Side-chain swaps in a minibinder against a CARD domain-containing protein

The target was a CARD domain-containing protein from Gnathostomata.

Target sequence: MESDSGQIPEEEEDSEQDQLWERIESKRHVLTKSINPIKLTDYLRQCKVIDEEDEDEVLRSHLLTTRRARASRLLDILRSRGNRGYEAFLESLELYYAELYKLITGKEPTRCCSLLVGK

Starting binder sequence: SLYILIVFRALKGMSEEERDRMRHELLMRAIRVIREEYGREMERDIREVERVLREGPSDENIERVVRLMRRMARKYRGRLEINIDFLYPQ

Backbone model:
């Protein structure tokens, strides 16, 4: 009897988060080819899904020698932030990369403005 | 220090007048935030921005305000950072 294990709900939730991120991962090649991370990092910093060290690594690490490598690293960092990373990334695409947003979601962008304030 | 990010992207079918009105409203909200934090320290610069905004939401006035706000960000480096991205479809 499989009744059993309350542990299954947590694995299913992790699987659901992985499924959400899989929409993005299935397009990773296009995304890393098309995105310039510097256009997104200010927004992602204000969403608090990346911090100053993340931004510095993505934009200035000598280990990341191409824009594609920097974009790939940004996606890896955002994936490690789970659902919030997923949501913030899609929000940033809706604002800065409308065609990529449509490619991933199948929807037209509706968000046209944002004012973000930090101290 | 205070950080402000203003992003506007024109949607398909948005009229020039609606675009100007929305950008104007965003700039109004941004200067209000700056006044709340630094009203005394930056009063002259804030008044200049507010004066142009009161003239109305024309593209010319919006461009003037953007230039003034970027000048403020340069003048007050370390206390104020302003990023303004207005994005239009091709």
């Amino acid at each position: 009897m499989e009744s059993d294990s309350g542990q299954i709900p947590e694995e299913e939730e992790d699987s659901e988060q992985d499924q959400l991120w899989e929409r993005i991962e299935s397009k990773r090649h296009v995304l890393t080819k098309s995105i310039n991370p510097i256009k997104l990092t200010d927004y992602l910093r204000q969403c608090k899904v990346i911090d100053e060290e993340d931004e510095d690594e993505v934009l200035r690490s000598h280990l990341l020698t191409t824009r594609r490598a920097r974009a790939s690293r940004l996606l890896d960092i955002l994936r490690s932030r789970g659902n919030r990373g997923y949501e913030a990334f899609l929000e940033s695409l809706e604002l800065y990369y409308a065609e990529l947003y449509k490619l991933i979601t199948g929807k037209e962008p509706t968000r046209c403005c944002s004012l973000l304030v930090g101290k | 220090s205070l950080y402000i990010l203003i992003v506007f992207r024109a949607l398909k079918g948005m009229s020039e007048e609606e675009r100007d009105r929305m950008r104007h409203e965003l700039l109004m909200r941004a200067i209000r935030v700056i006044r709340e934090e630094y009203g005394r320290e930056m009063e002259r610069d804030i008044r200049e921005v507010e004066r142009v905004l009161r003239e109305g939401p024309s593209d010319e006035n919006i461009e003037r305000v953007v230039r003034l706000m970027r000048r403020m960000a340069r003048k007050y480096r370390g206390r104020l950072e302003i990023n303004i991205d207005f994005l239009y479809p091709q």

All structures and outcomes described here are computed predictions, and no affinity was measured.

The first round made the swap Y3K in the binder's first strand, and the variant ranked better than the starting design. Y3 had rested against the target's Q46. K3 kept the backbone pairing with target G118 and hydrogen-bonded to Q46 through its own backbone, although its positive charge lay near target R45. Elsewhere, binder F8 and M22 gained contact with target C113. These additions may have outweighed the charge repulsion. The K3 variant became the working design.

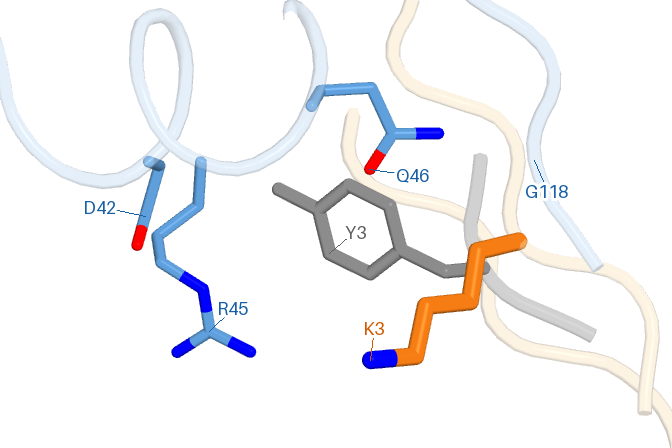
Y3K near target D42, R45, Q46 and G118, with the old side chain in gray, the new one in orange and target residues in blue. In every panel, a dashed line is a polar contact in that particular model; the text counts only contacts that most of the models share.

In round 2, V33T in the binder's first helix ranked worse. Threonine touched the target's V117 as valine had, but it replaced a methyl group with a hydroxyl that found no hydrogen-bond partner on the target. Binder F8 and M22 also lost contact with target C113. A fully nonpolar side chain probably suited V117 better, and V33 was kept.

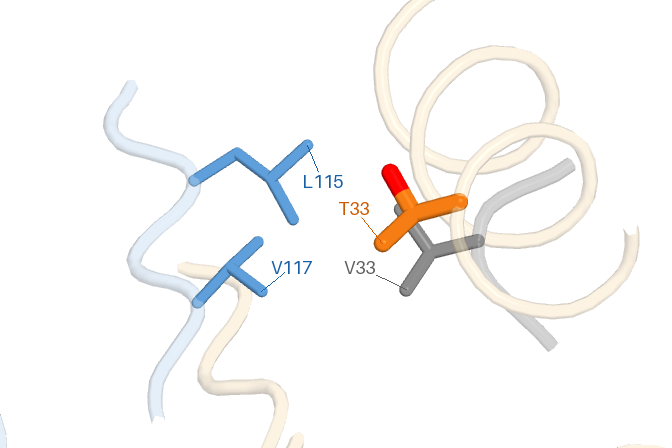
V33T beside target L115 and V117.

Round 3 tested L2N, near the start of the first strand, and the swap was predicted to destabilize the complex. L2 had lain against the target's K119, whereas asparagine only grazed G118 and K119. The salt bridge from binder E37 to K119 disappeared, although K3 was also relieved of its proximity to target R45. Leucine may have offered the better surface for the lysine's long aliphatic stem, and it stayed.

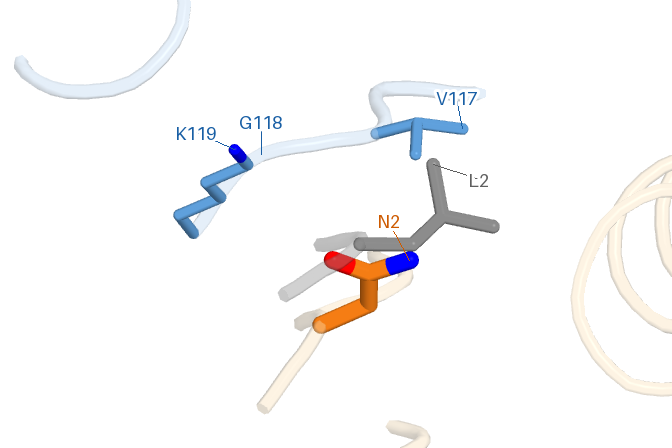
L2N with target V117, G118 and K119.

V7I, in the middle of the same strand, ranked worse than the working design in round 4. V7 had sat against target L95 and Y96 while pairing its backbone with S114. Isoleucine preserved these interactions and extended its side-chain contacts to target Y43 and S114, but binder K3 lost its hydrogen bond to Q46. The extra carbon may have crowded the site enough to shift the strand. The swap was dropped.

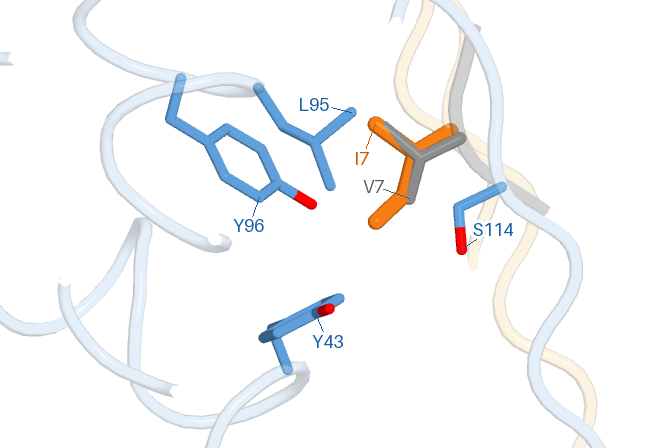
V7I among target Y43, L95, Y96 and S114.

Round 5 placed threonine at that position, and V7T also ranked worse. T7 retained valine's contacts with target L95 and Y96 and the pairing with S114, and added a hydrogen bond to Y96. That bond may not have repaid the cost of taking a hydroxyl out of water. Together, the two swaps suggested a site sensitive to both size and polarity, so V7 remained.

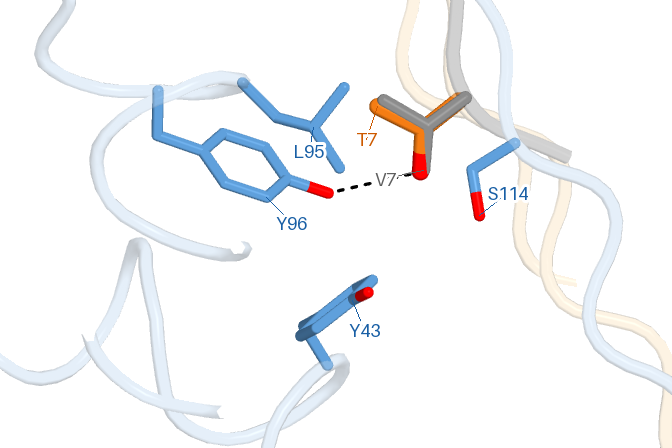
V7T among target Y43, L95, Y96 and S114.

The prediction for L26F, a swap in the first helix in round 6, was a less stable complex. Leucine had contacted the target's C113, and the phenylalanine ring spread onto S114 and L115 as well. Binder V7, F8 and L11 gained contacts with target Y43, C112 and P109, respectively, while M22 lost C113. The broader contact did not explain the result, though the ring may have disturbed how the helix sat over the target strand. L26 was retained.

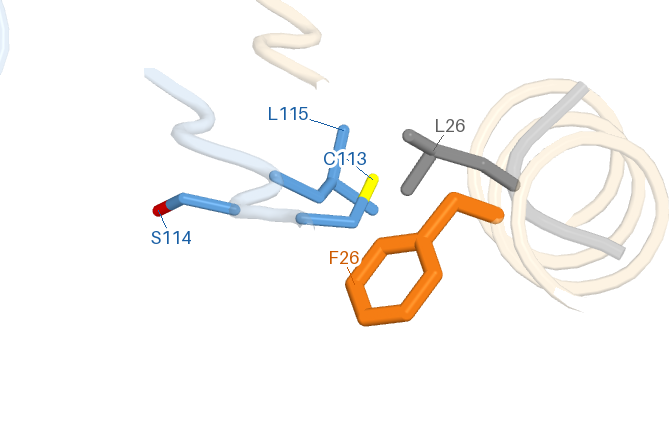
L26F next to target C113, S114 and L115.

In round 7, L5M in the first strand was predicted to stabilize the complex. Leucine had touched target Y43, Q46 and L116. Methionine kept Y43 and Q46 and exchanged the side-chain contact with L116 for one with D42, leaving the backbone pairing with L116 intact. Nearby, binder V7 traded target Y96 for Y43. The flexible, unbranched side chain plausibly fitted the target helix more closely while remaining nonpolar. M5 joined K3 in the working design.

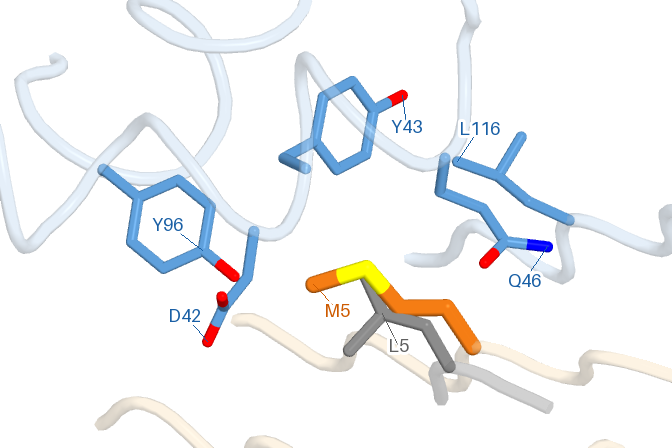
L5M with target D42, Y43, Q46, Y96 and L116.

Round 8 changed the new residue again, and M5R ranked far worse. Arginine formed a salt bridge with target D42, touched L116 and preserved the backbone pairing, and binder V7 regained target Y96. However, R5 gave up Y43 and Q46, which both leucine and methionine had contacted. Nonpolar cover of that patch appeared to be worth much more than an ion pair, and methionine was kept.

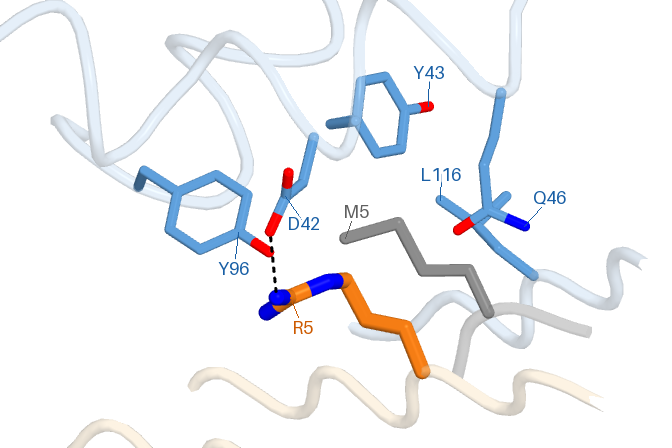
M5R with target D42, Y43, Q46, Y96 and L116.

R9A, farther along the first strand, ranked better in round 9. Arginine had hydrogen-bonded to the backbone of target E94 and R111 and leaned on L95 and P109. Alanine kept only the L95 contact and the backbone pairing with C112. Its neighbors gained, however, as binder V7 reached target Y96, F8 reached C112 and L11 reached P109. Removing the long, charged side chain may have let this stretch settle closer to the target. A9 was carried forward with K3 and M5.

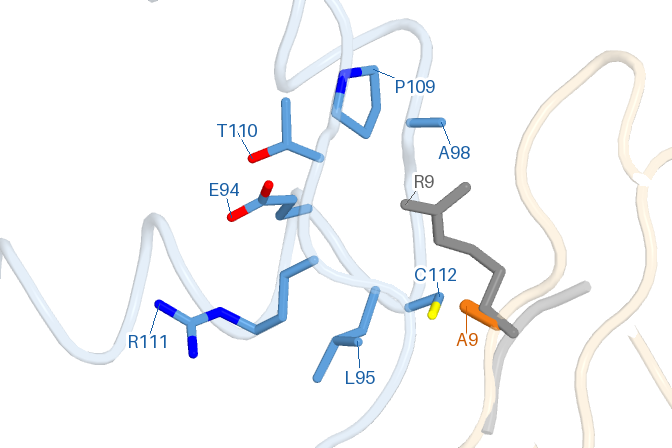
R9A near target E94, L95, A98 and the loop from P109 to C112.

Round 10 moved to the binder's second strand, where L87K was predicted to destabilize the complex. Both leucine and lysine lay against the target's Y96, so no change of partner accounted for the difference. A branched hydrophobic side chain probably covered the aromatic ring better than a flexible, charged one. The working design kept L87.

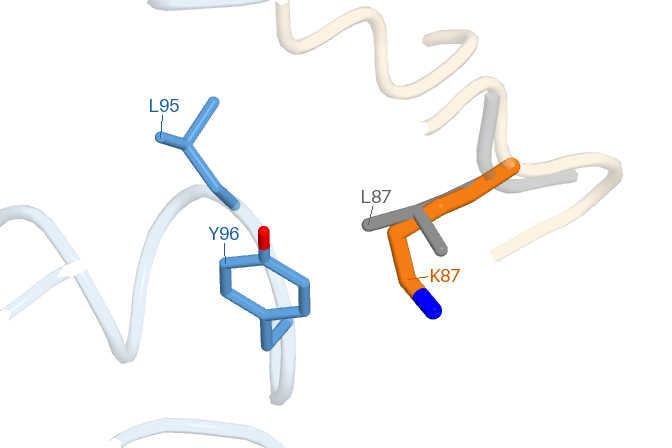
L87K beside target L95 and Y96.

With F8M in round 11, the design ranked far worse. F8, in the first strand, had spanned the target's C112 and C113, whereas methionine reached only C113. A new contact between binder M5 and target L116 did not make up the difference. The size of the drop suggested that the broad, rigid ring mattered beyond its hydrophobicity, perhaps by bracing this part of the interface. Phenylalanine stayed.

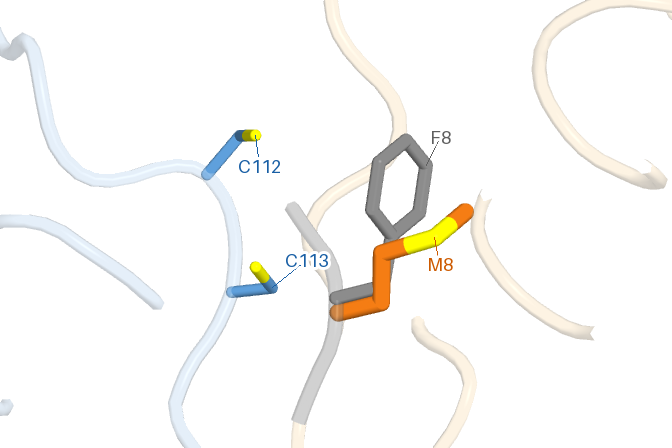
F8M against target C112 and C113.

In round 12, E37D in the first helix left the ranking essentially unchanged. By this stage E37 had only marginal contact with the target's K119, and the shorter aspartate formed a salt bridge with it. An ion pair at the end of the target chain, where water would compete for both charges, probably contributed little. The swap was not adopted.

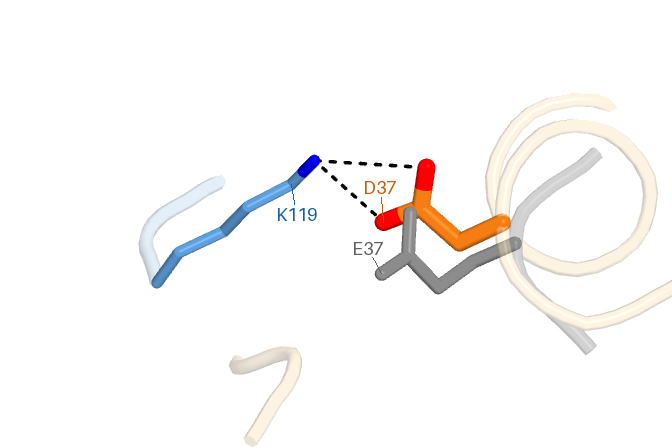
E37D near target K119.

R29N, also in the first helix, ranked about the same as the working design in round 13. Arginine had rested on the target's L115, presumably through its aliphatic stem, and the much shorter asparagine scarcely reached it. Losing both that contact and the positive charge had little predicted effect. R29 remained in place.

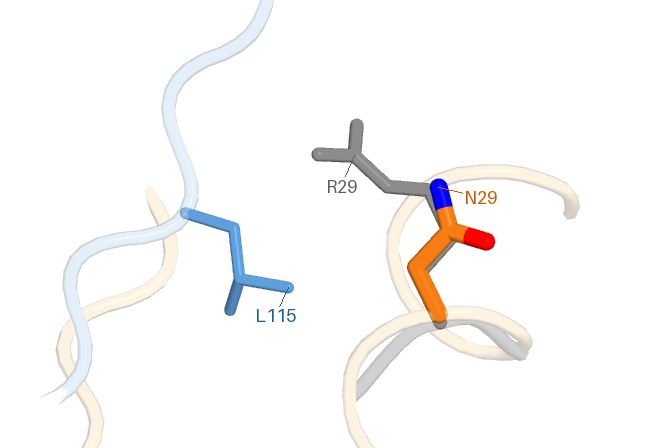
R29N near target L115.

Round 14 tried R29K, which was predicted neither to stabilize nor to destabilize the complex appreciably. Lysine preserved the charge and much of arginine's length, yet it only brushed target L115. Since it fared like asparagine, the charge seemed unimportant here, and the working design was unchanged.

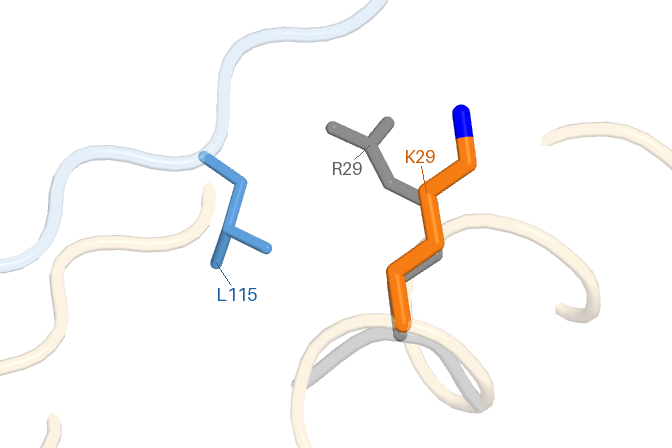
R29K near target L115.

R29Q likewise ranked level with the working design in round 15. The neutral glutamine made only glancing contact with target L115. All three replacements had loosened arginine's contact without a clear penalty, which suggested that this position tolerated a range of polar side chains. Arginine was kept.

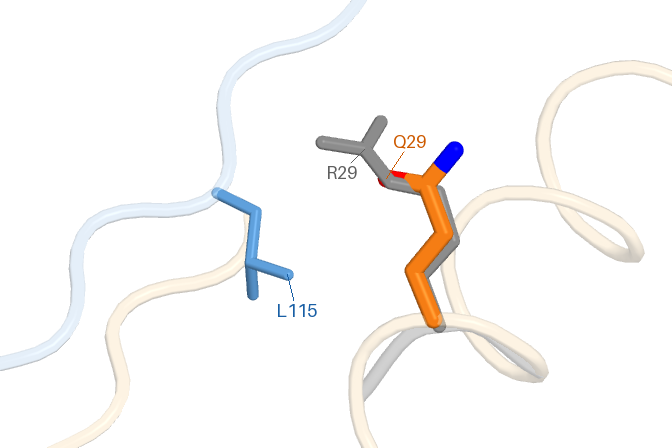
R29Q near target L115.

In round 16, I4W in the first strand ranked far worse. Isoleucine had only skimmed target Q46, L115 and L116, but with tryptophan the binder could not be placed reliably on the target, so its contacts could not be interpreted. Position 4 lay between binder K3 and M5, which both paired with the target strand, and the bulky indole may have obstructed that pairing or upset the binder's own core. I4 was retained.

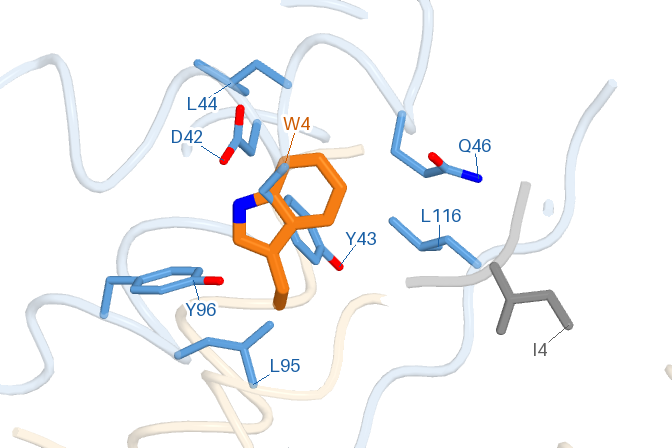
I4W laid onto the earlier design's pose, with target D42, Y43, L44, Q46, L95, Y96 and L116.

Round 17 made the swap L11K in the loop after the first strand, with no clear change in rank. Leucine had contacted target P109, T110 and C112. Lysine kept C112, let go of the other two and hydrogen-bonded to the backbone of R111, while binder M14 lost its contact with C112. The polar gain may have roughly balanced the lost packing. The swap was not carried forward.

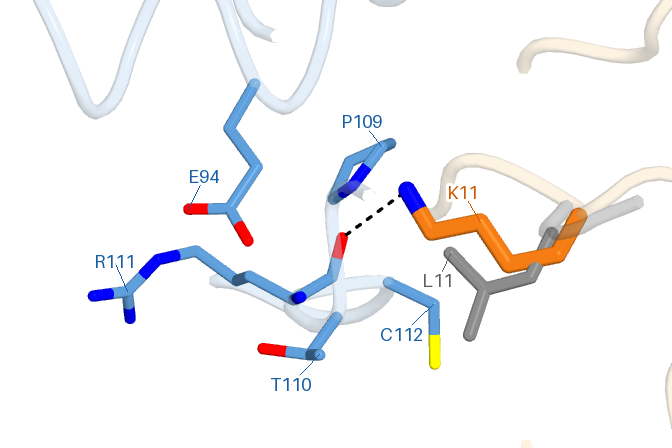
L11K with target E94, P109, T110, R111 and C112.

L26E, in round 18, was predicted to destabilize the complex strongly. Glutamate extended beyond leucine's partner, target C113, to S114 and L115, and hydrogen-bonded to the L115 backbone. Binder M5, A9 and L87 gained contacts with target L116, C112 and L95, respectively, but F8 lost C112, M22 lost C113 and R29 lost L115. As with phenylalanine, a wider reach came with the loss of M22's contact. Partly burying a negative charge probably added to the cost, and L26 stayed.

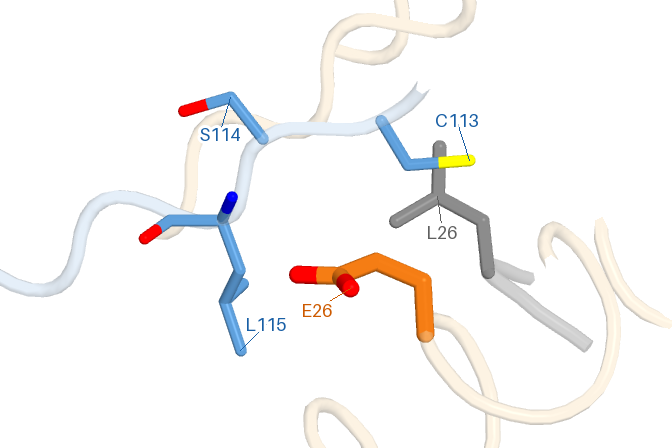
L26E next to target C113, S114 and L115.

In round 19, L11Q ranked about the same as the working design. Glutamine held on to target C112 and replaced leucine's packing against P109 and T110 with a hydrogen bond to the P109 backbone. Binder M14 again lost C112. As with lysine, this loop position seemed able to exchange nonpolar contact for a bond to the target backbone at little cost. Leucine was kept.

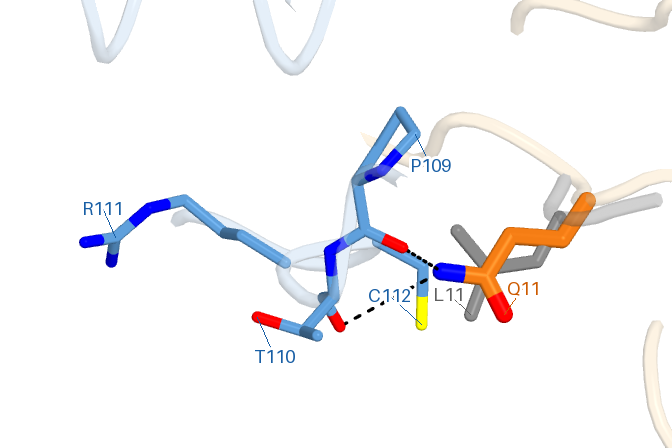
L11Q with target P109, T110, R111 and C112.

The best design overall was the one reached in round 9, carrying Y3K, L5M and R9A. It ranked far better than the starting design, and its interface was predicted with confidence.

Final binder sequence: SLKIMIVFAALKGMSEEERDRMRHELLMRAIRVIREEYGREMERDIREVERVLREGPSDENIERVVRLMRRMARKYRGRLEINIDFLYPQ

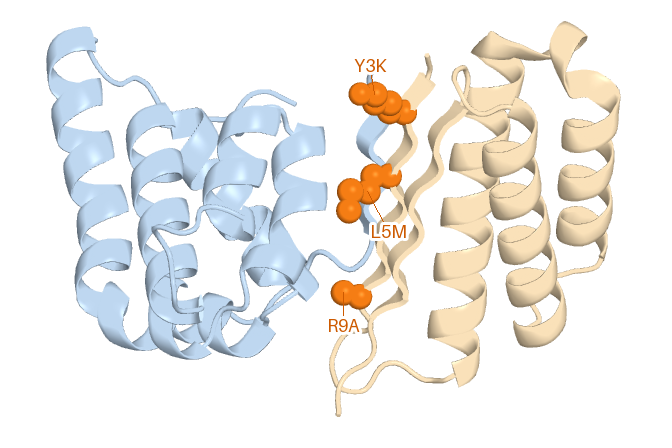
The whole final complex, with the target in pale blue, the binder in pale orange and the side chains that differ from the start as orange spheres.

For this target, the predictions favored a binder strand whose positions 3, 5, 7 and 9 paired through the backbone with target G118, L116, S114 and C112. Along that strand, the preferred side chains were lysine over tyrosine at 3, a flexible nonpolar methionine at 5 against target D42, Y43 and Q46, a compact valine at 7 against Y43, L95 and Y96, and a small alanine at 9 beside L95. Binder L87 supplied hydrophobic cover for target Y96. Binder N83 and D85 hydrogen-bonded to target D42 and Y96, respectively, although neither was varied.

Along the target's strand and the residues flanking it, the predictions favored an aromatic ring at binder position 8 over C112 and C113, leucine at 26 against C113, valine at 33 against V117 and leucine at 2 near K119. Binder positions 11, 29 and 37 accepted the polar or charged replacements tried. The changes to avoid were added bulk at 4, 7 or 26, loss of the ring at 8, and polar or charged side chains at 2, 5, 7, 26, 33 or 87. A new hydrogen bond or salt bridge at 5, 7 or 26 was not predicted to compensate for giving up a well-fitted nonpolar side chain.